Designing a minibinder against a DinB family protein

The target was a DinB family protein from a Phycisphaerae bacterium.

Target sequence: MLVVHDAIQSGLSMSQAIVEAYLGGLSDSELLIRPLPACNHIAWQLGHCIMSENGLIERVLPGRVGPVSAKIGPAHRRTAAPSDDSADFLDKDEYLDLMRSTRSKTLEILASLSDEELARPVEGKLPPGVKTVADAFIFVGVHWLMHAGQWAVIRRRLGRPPLV

The starting design was a 92-residue minibinder: MDIDEFFLDRLEDLFEDFRDNLGDASSDEEDAEILEEMFYDAFKGVALMLLNIYYKLYESGDIDDGDEEDGFEEFMAIIEEAKEIAKEAARS

Here is the predicted structure of the unmutated complex.
């Protein structure tokens, strides 16, 4: 296992720990709070990030991940009309289970790659800055943290202690 | 891996993804303050992750370790510059 694998794995693990810390103490109903009316709520962002992680790794490594859980319903898609209906979303523990199982698969795949595979250039419809397979794994962690930062505003409004 | 290239690419990703998730933000000054706060909190998490990755690469010798103090100062300068870019993006 090369140093690049260890560095990316460490970063993804830190990203997950920070994300889970931001969810600490929040109730299921608090996942439906929006930081601004035009922003998505936490529940949407959780399903979005789970789908995005699964989809990005599958896109750069076809056939390695498989489909995301069917529990992530269509209301989580960017093209869906916004919904505040709790029936369209999952409980917090369900999101945590899916997030953790998705990340375990991501880390398993990362550990299986050679240096040559990580350095392989990628093309197509990919997030900006994703130029190699390694970049895709780093982007997964970054993307989750971008969303989790929005949750810090909600936590402060609820009187929760600062995390970072 | 060059630390400048590493951070600049990831910071651009950060801005684009943040914009994609906000939709059409209001030009209201109160909304702009909330957006800036969200940028700061998101950026702190991303910076911690990227610093962790950089430290692991530096510790292993995969990054030039001939001037450890200068490398860290350059890293922190990039972080401070990215914070200013995020502030401007949140207000526009």
């Amino acid at each position: 296992m090369l140093v690049v694998h260890d560095a990316i794995q460490s970063g993804l693990s830190m990203s997950q720990a920070i994300v889970e810390a931001y969810l600490g103490g929040l109730s299921d109903s608090e996942l439906l709070i929006r930081p601004l009316p035009a922003c998505n709520h936490i529940a949407w962002q959780l399903g979005h990030c789970i789908m995005s992680e699964n989809g990005l790794i599958e896109r750069v490594l076809p056939g390695r991940v498989g489909p995301v859980s069917a529990k992530i319903g269509p209301a989580h898609r960017r093209t869906a009309a916004p919904s505040d209906d709790s029936a369209d979303f999952l409980d917090k523990d369900e999101y945590l289970d899916l997030m953790r199982s998705t990340r375990s698969k991501t880390l398993e795949i990362l550990a299986s790659l050679s240096d040559e595979e990580l350095a392989r250039p990628v093309e197509g419809k990919l997030p900006p800055g994703v130029k190699t397979v390694a970049d895709a794994f780093i982007f997964v962690g970054v993307h989750w943290l971008m969303h989790a930062g929005q949750w810090a505003v909600i936590r402060r409004r609820l009187g929760r202690p600062p995390l970072v | 891996m060059d630390i400048d290239e590493f951070f600049l690419d990831r910071l651009e990703d950060l801005f684009e993804d943040f914009r994609d998730n906000l939709g059409d933000a209001s030009s209201d000054e109160e909304d702009a303050e909330i957006l800036e706060e969200m940028f700061y909190d998101a950026f702190k998490g991303v910076a911690l992750m990227l610093l962790n990755i950089y430290y692991k690469l530096y510790e292993s010798g995969d990054i030039d370790d001939g001037d450890e103090e200068d490398g860290f100062e350059e890293f922190m300068a990039i972080i401070e510059e990215a914070k200013e870019i995020a502030k401007e993006a949140a207000r526009s």

The site was a largely helical face of the target, running from Ile138 to Arg156 and taking in the N-terminal helix and nearby loops. The binder met it mainly with its first two helices. All structures and outcomes here were computed predictions, untested by experiment. Each variant was made from the current lead, initially the starting design, and compared with it.

1. The first variant modeled K56R, which appeared to leave binding unaffected. In the binder's second helix, arginine kept lysine's contacts with target Ala7 and Ser10 and added a hydrogen bond to Ser10. That brought no clear benefit, and the edit was set aside.

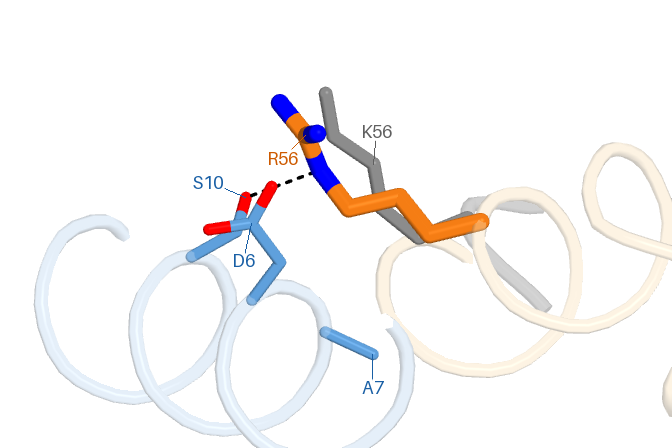
K56R beside target Asp6, Ala7 and Ser10, with the old side chain gray, the new one orange and target residues blue. Only one of the repeated predictions is pictured each time, with dashes for its possible hydrogen bonds; the description keeps to bonds found in a majority of the models.

2. With D13S/E37V in place, the binder was predicted to match the current lead, which stayed. In the first helix, Ser13 hydrogen-bonded to the target backbone at Pro128 instead of Gly129 and no longer reached Phe139. In the second, Val37 still lay against target Val153 and Arg156 but gave up the salt bridge to Arg156, which therefore seemed dispensable.

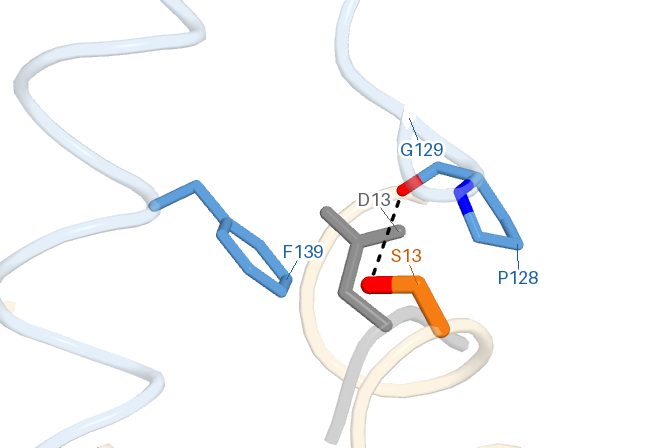
D13S near target Pro128, Gly129 and Phe139.

3. M38L/D41Q/M49T kept predicted affinity about the same and was not retained. Binder Leu38 preserved methionine's contacts with target Pro35, Gln150 and Val153, while neutral Gln41 lost aspartate's salt bridge to Arg156. Binder Met49 had spanned target Gly11, Ile138, Gly141, Val142 and Leu145; the shorter threonine reached only Val142. Filling that space completely was apparently optional.

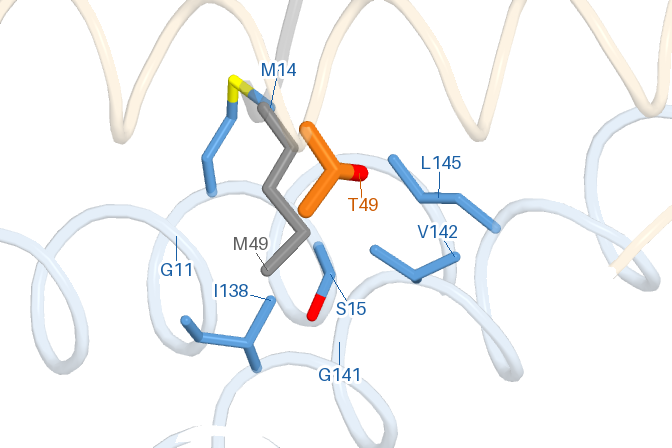
M49T among target Gly11, Ile138, Gly141, Val142 and Leu145.

4. Carrying L35I, the binder formed a predicted interaction comparable to that of the current lead, so Leu35 stayed. Both of these similarly sized hydrophobic side chains rested on the target's loop residue Leu36.

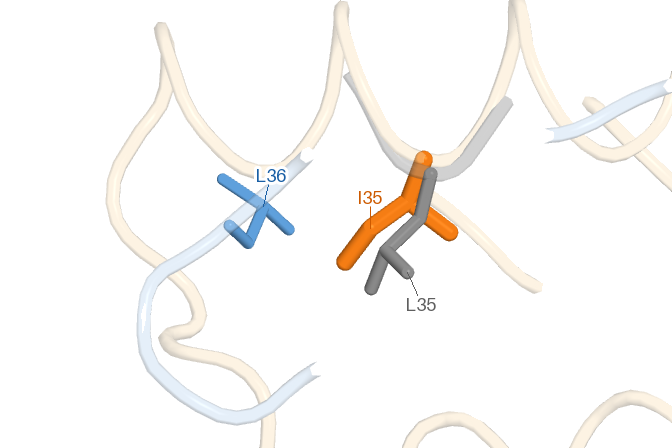
L35I next to target Leu36.

5. Once D41E/K56R/S60L was made, the predicted interaction was strengthened, and this variant became the current lead. Binder Glu41 stayed against target Gly149 and Ala152 without aspartate's salt bridge. Arg56 now paired with target Asp6 as well as hydrogen-bonding to Ser10. In a binder loop, Leu60 offered target Val3 a more hydrophobic partner than serine. Since K56R alone had been neutral, the gain probably needed at least one of the other edits.

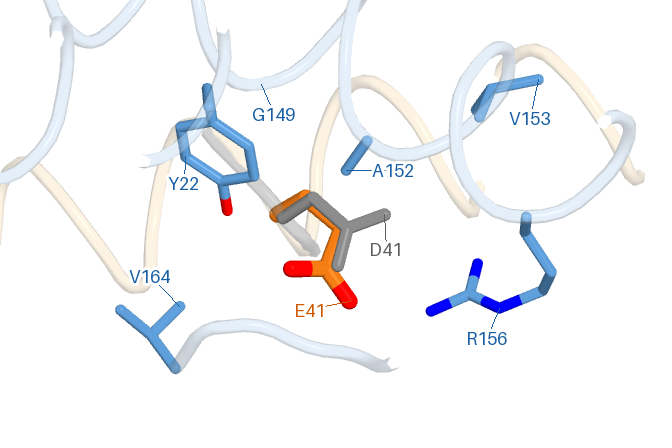
D41E near target Gly149, Ala152 and Arg156.

6. Modeling M38L/N52H appeared to leave binding much as it was, and neither edit was kept. Binder Leu38 again reproduced methionine's packing. His52, like asparagine, hydrogen-bonded to target Ser10 and touched Met14, but its backbone partner shifted from Gly11 to Ser10. Either polar side chain seemed to serve.

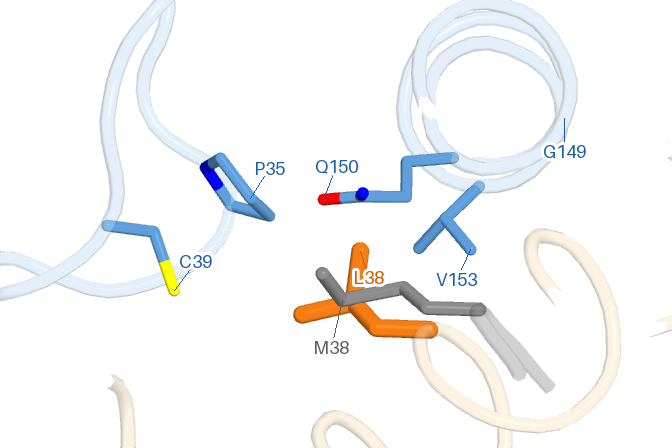
M38L among target Pro35, Gln150 and Val153.

7. With D17E, the binder was predicted to perform like the current lead, which was retained. The longer side chain in the first helix left target Pro128 for Phe139 and Met146, nonpolar neighbors that offered its charge no partner.

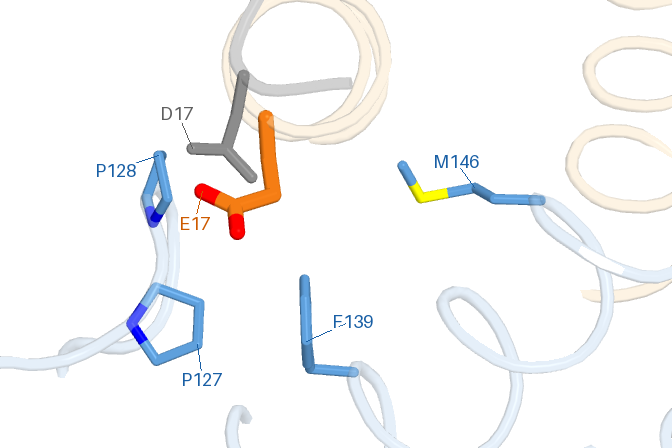
D17E near target Pro128, Phe139 and Met146.

8. D31F/R56Q sharply lowered predicted affinity and was discarded. Binder Asp31 had touched target Leu36, and Arg56 had engaged Asp6, Ala7 and Ser10. Glutamine could not form the salt bridge to Asp6, and phenylalanine added bulk, but no reliable complex emerged to show whether either change mattered.

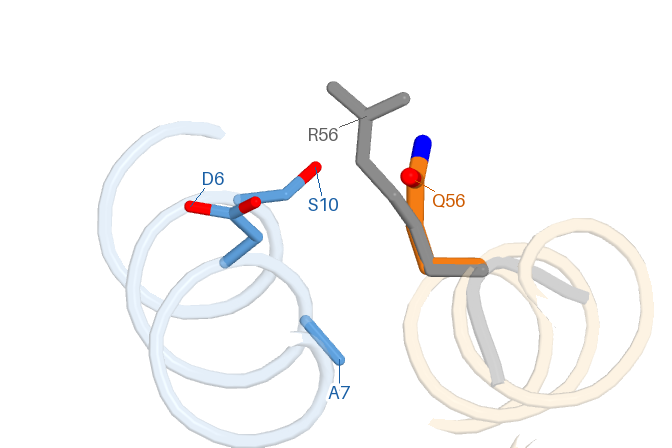
R56Q with target Asp6, Ala7 and Ser10.

9. Carrying L14I/A42N/M49F/I53M, the binder had a far weaker predicted interaction and was dropped. The original residues had formed a hydrophobic patch: Leu14 on target Phe139 and Val142, Ala42 on Met146, and Met49 and Ile53 around Gly11 and Ile138. Crowding or a buried polar group might have spoiled it, although the placement was too uncertain to tell.

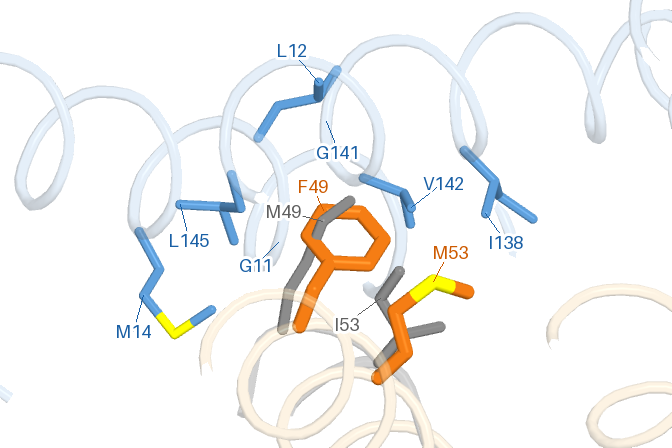
M49F/I53M with target Gly11, Ile138, Val142 and Leu145.

10. Once E41L/K44W was made, the predicted interaction was severely undermined, and the current lead stood. Binder Glu41 had lain against target Gly149 and Ala152, and Lys44 against Val164. Both charged residues became hydrophobic, and with no dependable binding arrangement, their effects could not be separated.

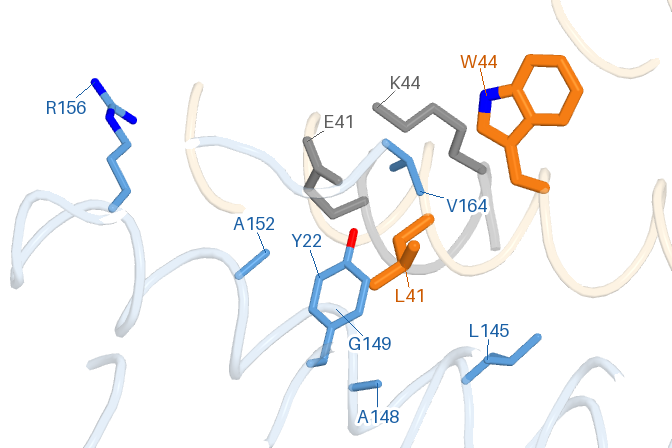
E41L/K44W with target Gly149, Ala152, Arg156 and Val164.

11. The next variant modeled E41L/L50I, which appeared to impair binding greatly and was rejected. Binder Leu50 had only grazed target Ile138 and Val142, and the new complex could not be placed with confidence. Sharing E41L with the previous variant made leucine near target Arg156 a suspect, though it was never tested alone.

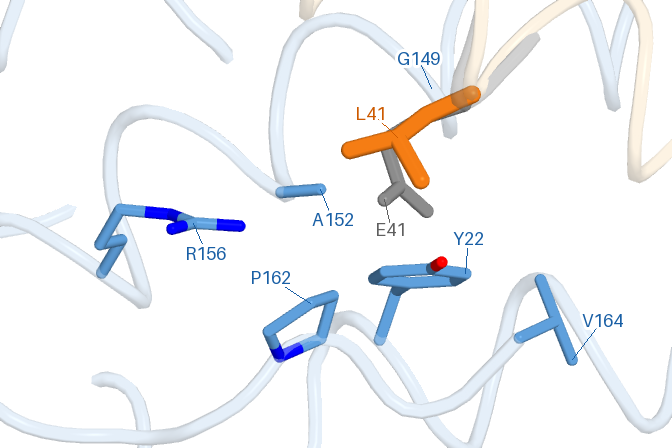
E41L with target Gly149, Ala152 and Arg156.

12. With D17E/L22A/K44H/L48W in place, the binder was predicted to outbind the current lead and replaced it. Where binder Asp17 had touched target Pro128, Glu17 now hydrogen-bonded to His48 and His143 and formed a salt bridge with Arg78. Trp48 lay against target Met14, which leucine had only brushed. His44 kept lysine's contact with target Val164, and Ala22 remained peripheral. D17E alone had been neutral, so its accompanying edits may have helped it reach these polar partners.

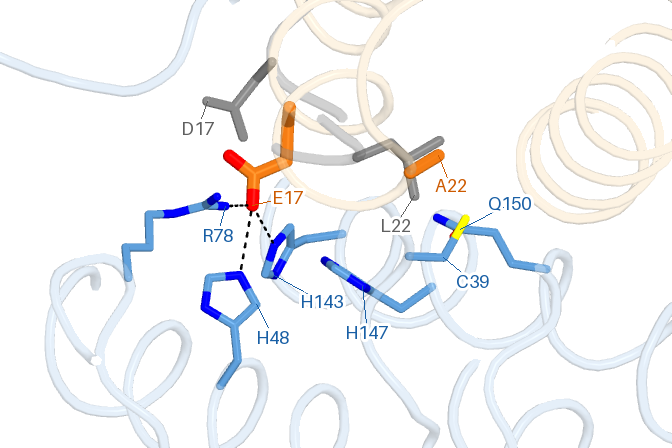
D17E/L22A near target His48, Arg78, His143 and Gln150, with the old binder laid onto the new pose.

13. F18L lowered predicted affinity and was not kept. In the first helix, leucine touched target Met146 and Gln150 just as phenylalanine had. Elsewhere, binder Leu14, Met38 and Val46 lost some packing while other contacts appeared, leaving no clear explanation.

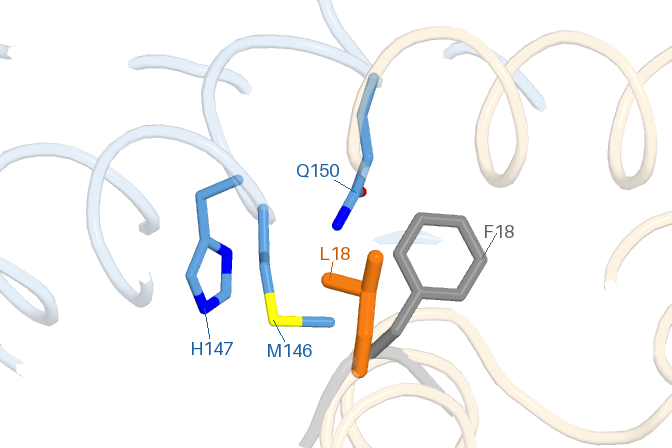
F18L beside target Met146 and Gln150.

14. Carrying F18A, the binder formed a stronger predicted interaction and became the current lead. Ala18 still touched target Met146, and its backbone now hydrogen-bonded to Gln150. Binder Leu14 also reached target His143, and Asn21 hydrogen-bonded to Gln45. Alanine may have let the helix settle more snugly, but size alone could not explain why leucine had fared worse than phenylalanine.

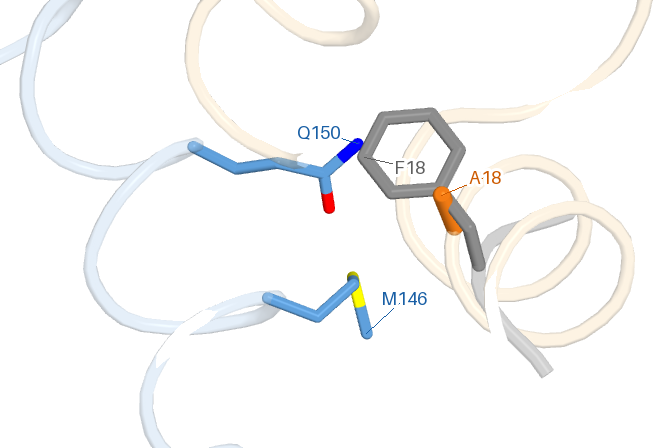
F18A beside target Met146 and Gln150.

15. Once V46L was made, the predicted interaction was essentially preserved, and valine stayed. In the second helix, leucine retained contact with target Val142 and Met146 but lost Leu145, so the extra carbon brought no evident advantage.

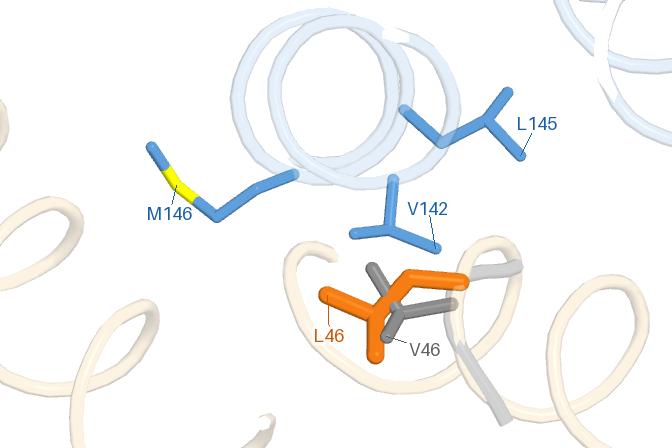
V46L against target Val142, Leu145 and Met146.

16. Modeling E41S/M49Q appeared to enhance binding, and both edits were carried forward. Binder Ser41 touched only target Gly149, giving up Ala152 and the Arg156 salt bridge that glutamate had by then formed. Gln49 kept methionine's packing on target Gly11, Val142 and Leu145, lost Met14 and Gly141, and hydrogen-bonded to the Gly11 backbone. An amide plausibly suited that accessible backbone, but neither edit was isolated.

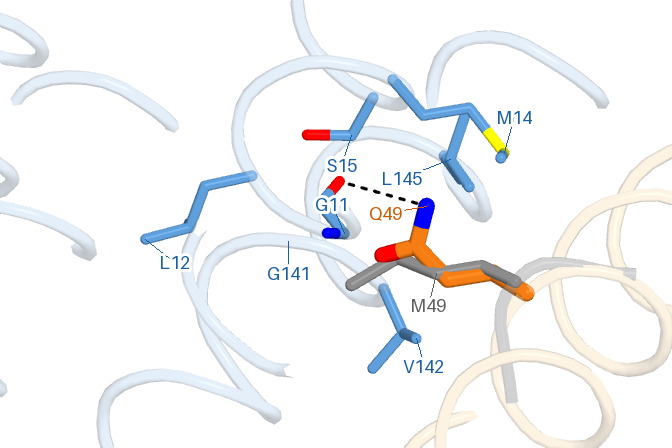
M49Q among target Gly11, Met14, Val142 and Leu145.

Variant 16 was the best overall, with a confidently modeled interface and far better predicted binding than the start. It carried D17E/F18A/L22A/D41S/K44H/L48W/M49Q/K56R/S60L.

Final sequence: MDIDEFFLDRLEDLFEEARDNAGDASSDEEDAEILEEMFYSAFHGVAWQLLNIYYRLYELGDIDDGDEEDGFEEFMAIIEEAKEIAKEAARS

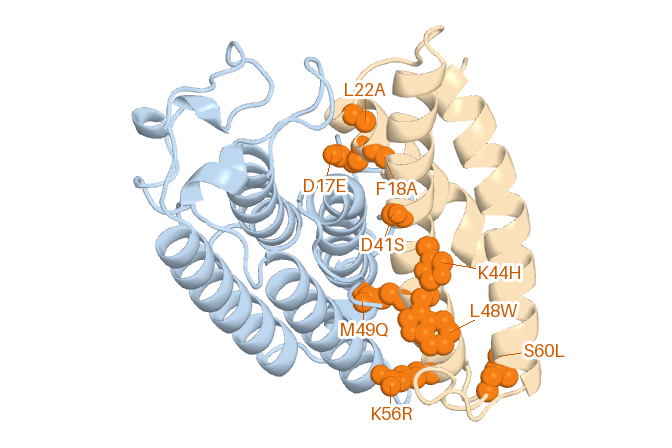
The whole final complex, with the target pale blue, the binder pale orange and side chains that differ from the start as orange spheres.

The predictions favored a hydrophobic center, with binder Leu14, Ala42, Val46, Leu50 and Ile53 covering target Ile138, Phe139, Val142, Leu145 and Met146. Beside it, methionine or leucine at binder position 38 suited target Pro35 and Val153. Alanine at binder position 18 gave the only gain traceable to a single edit.

Around that center, the predictions favored polar side chains with matching partners: binder Glu17 with target Arg78 and His143, Asn21 with Gln45 and Gln150, Gln49 with the Gly11 backbone, and Arg56 with Ser10. Binder Asp9 and Arg10 paired with target Lys131 and Asp135, though neither was varied. Binder position 41 accepted several polar residues and did not need a salt bridge.

The predictions argued against leucine at binder position 18 and, less directly, at 41. They also warned against D31F/R56Q and against remodeling the center with L14I/A42N/M49F/I53M, without identifying which individual edits were responsible.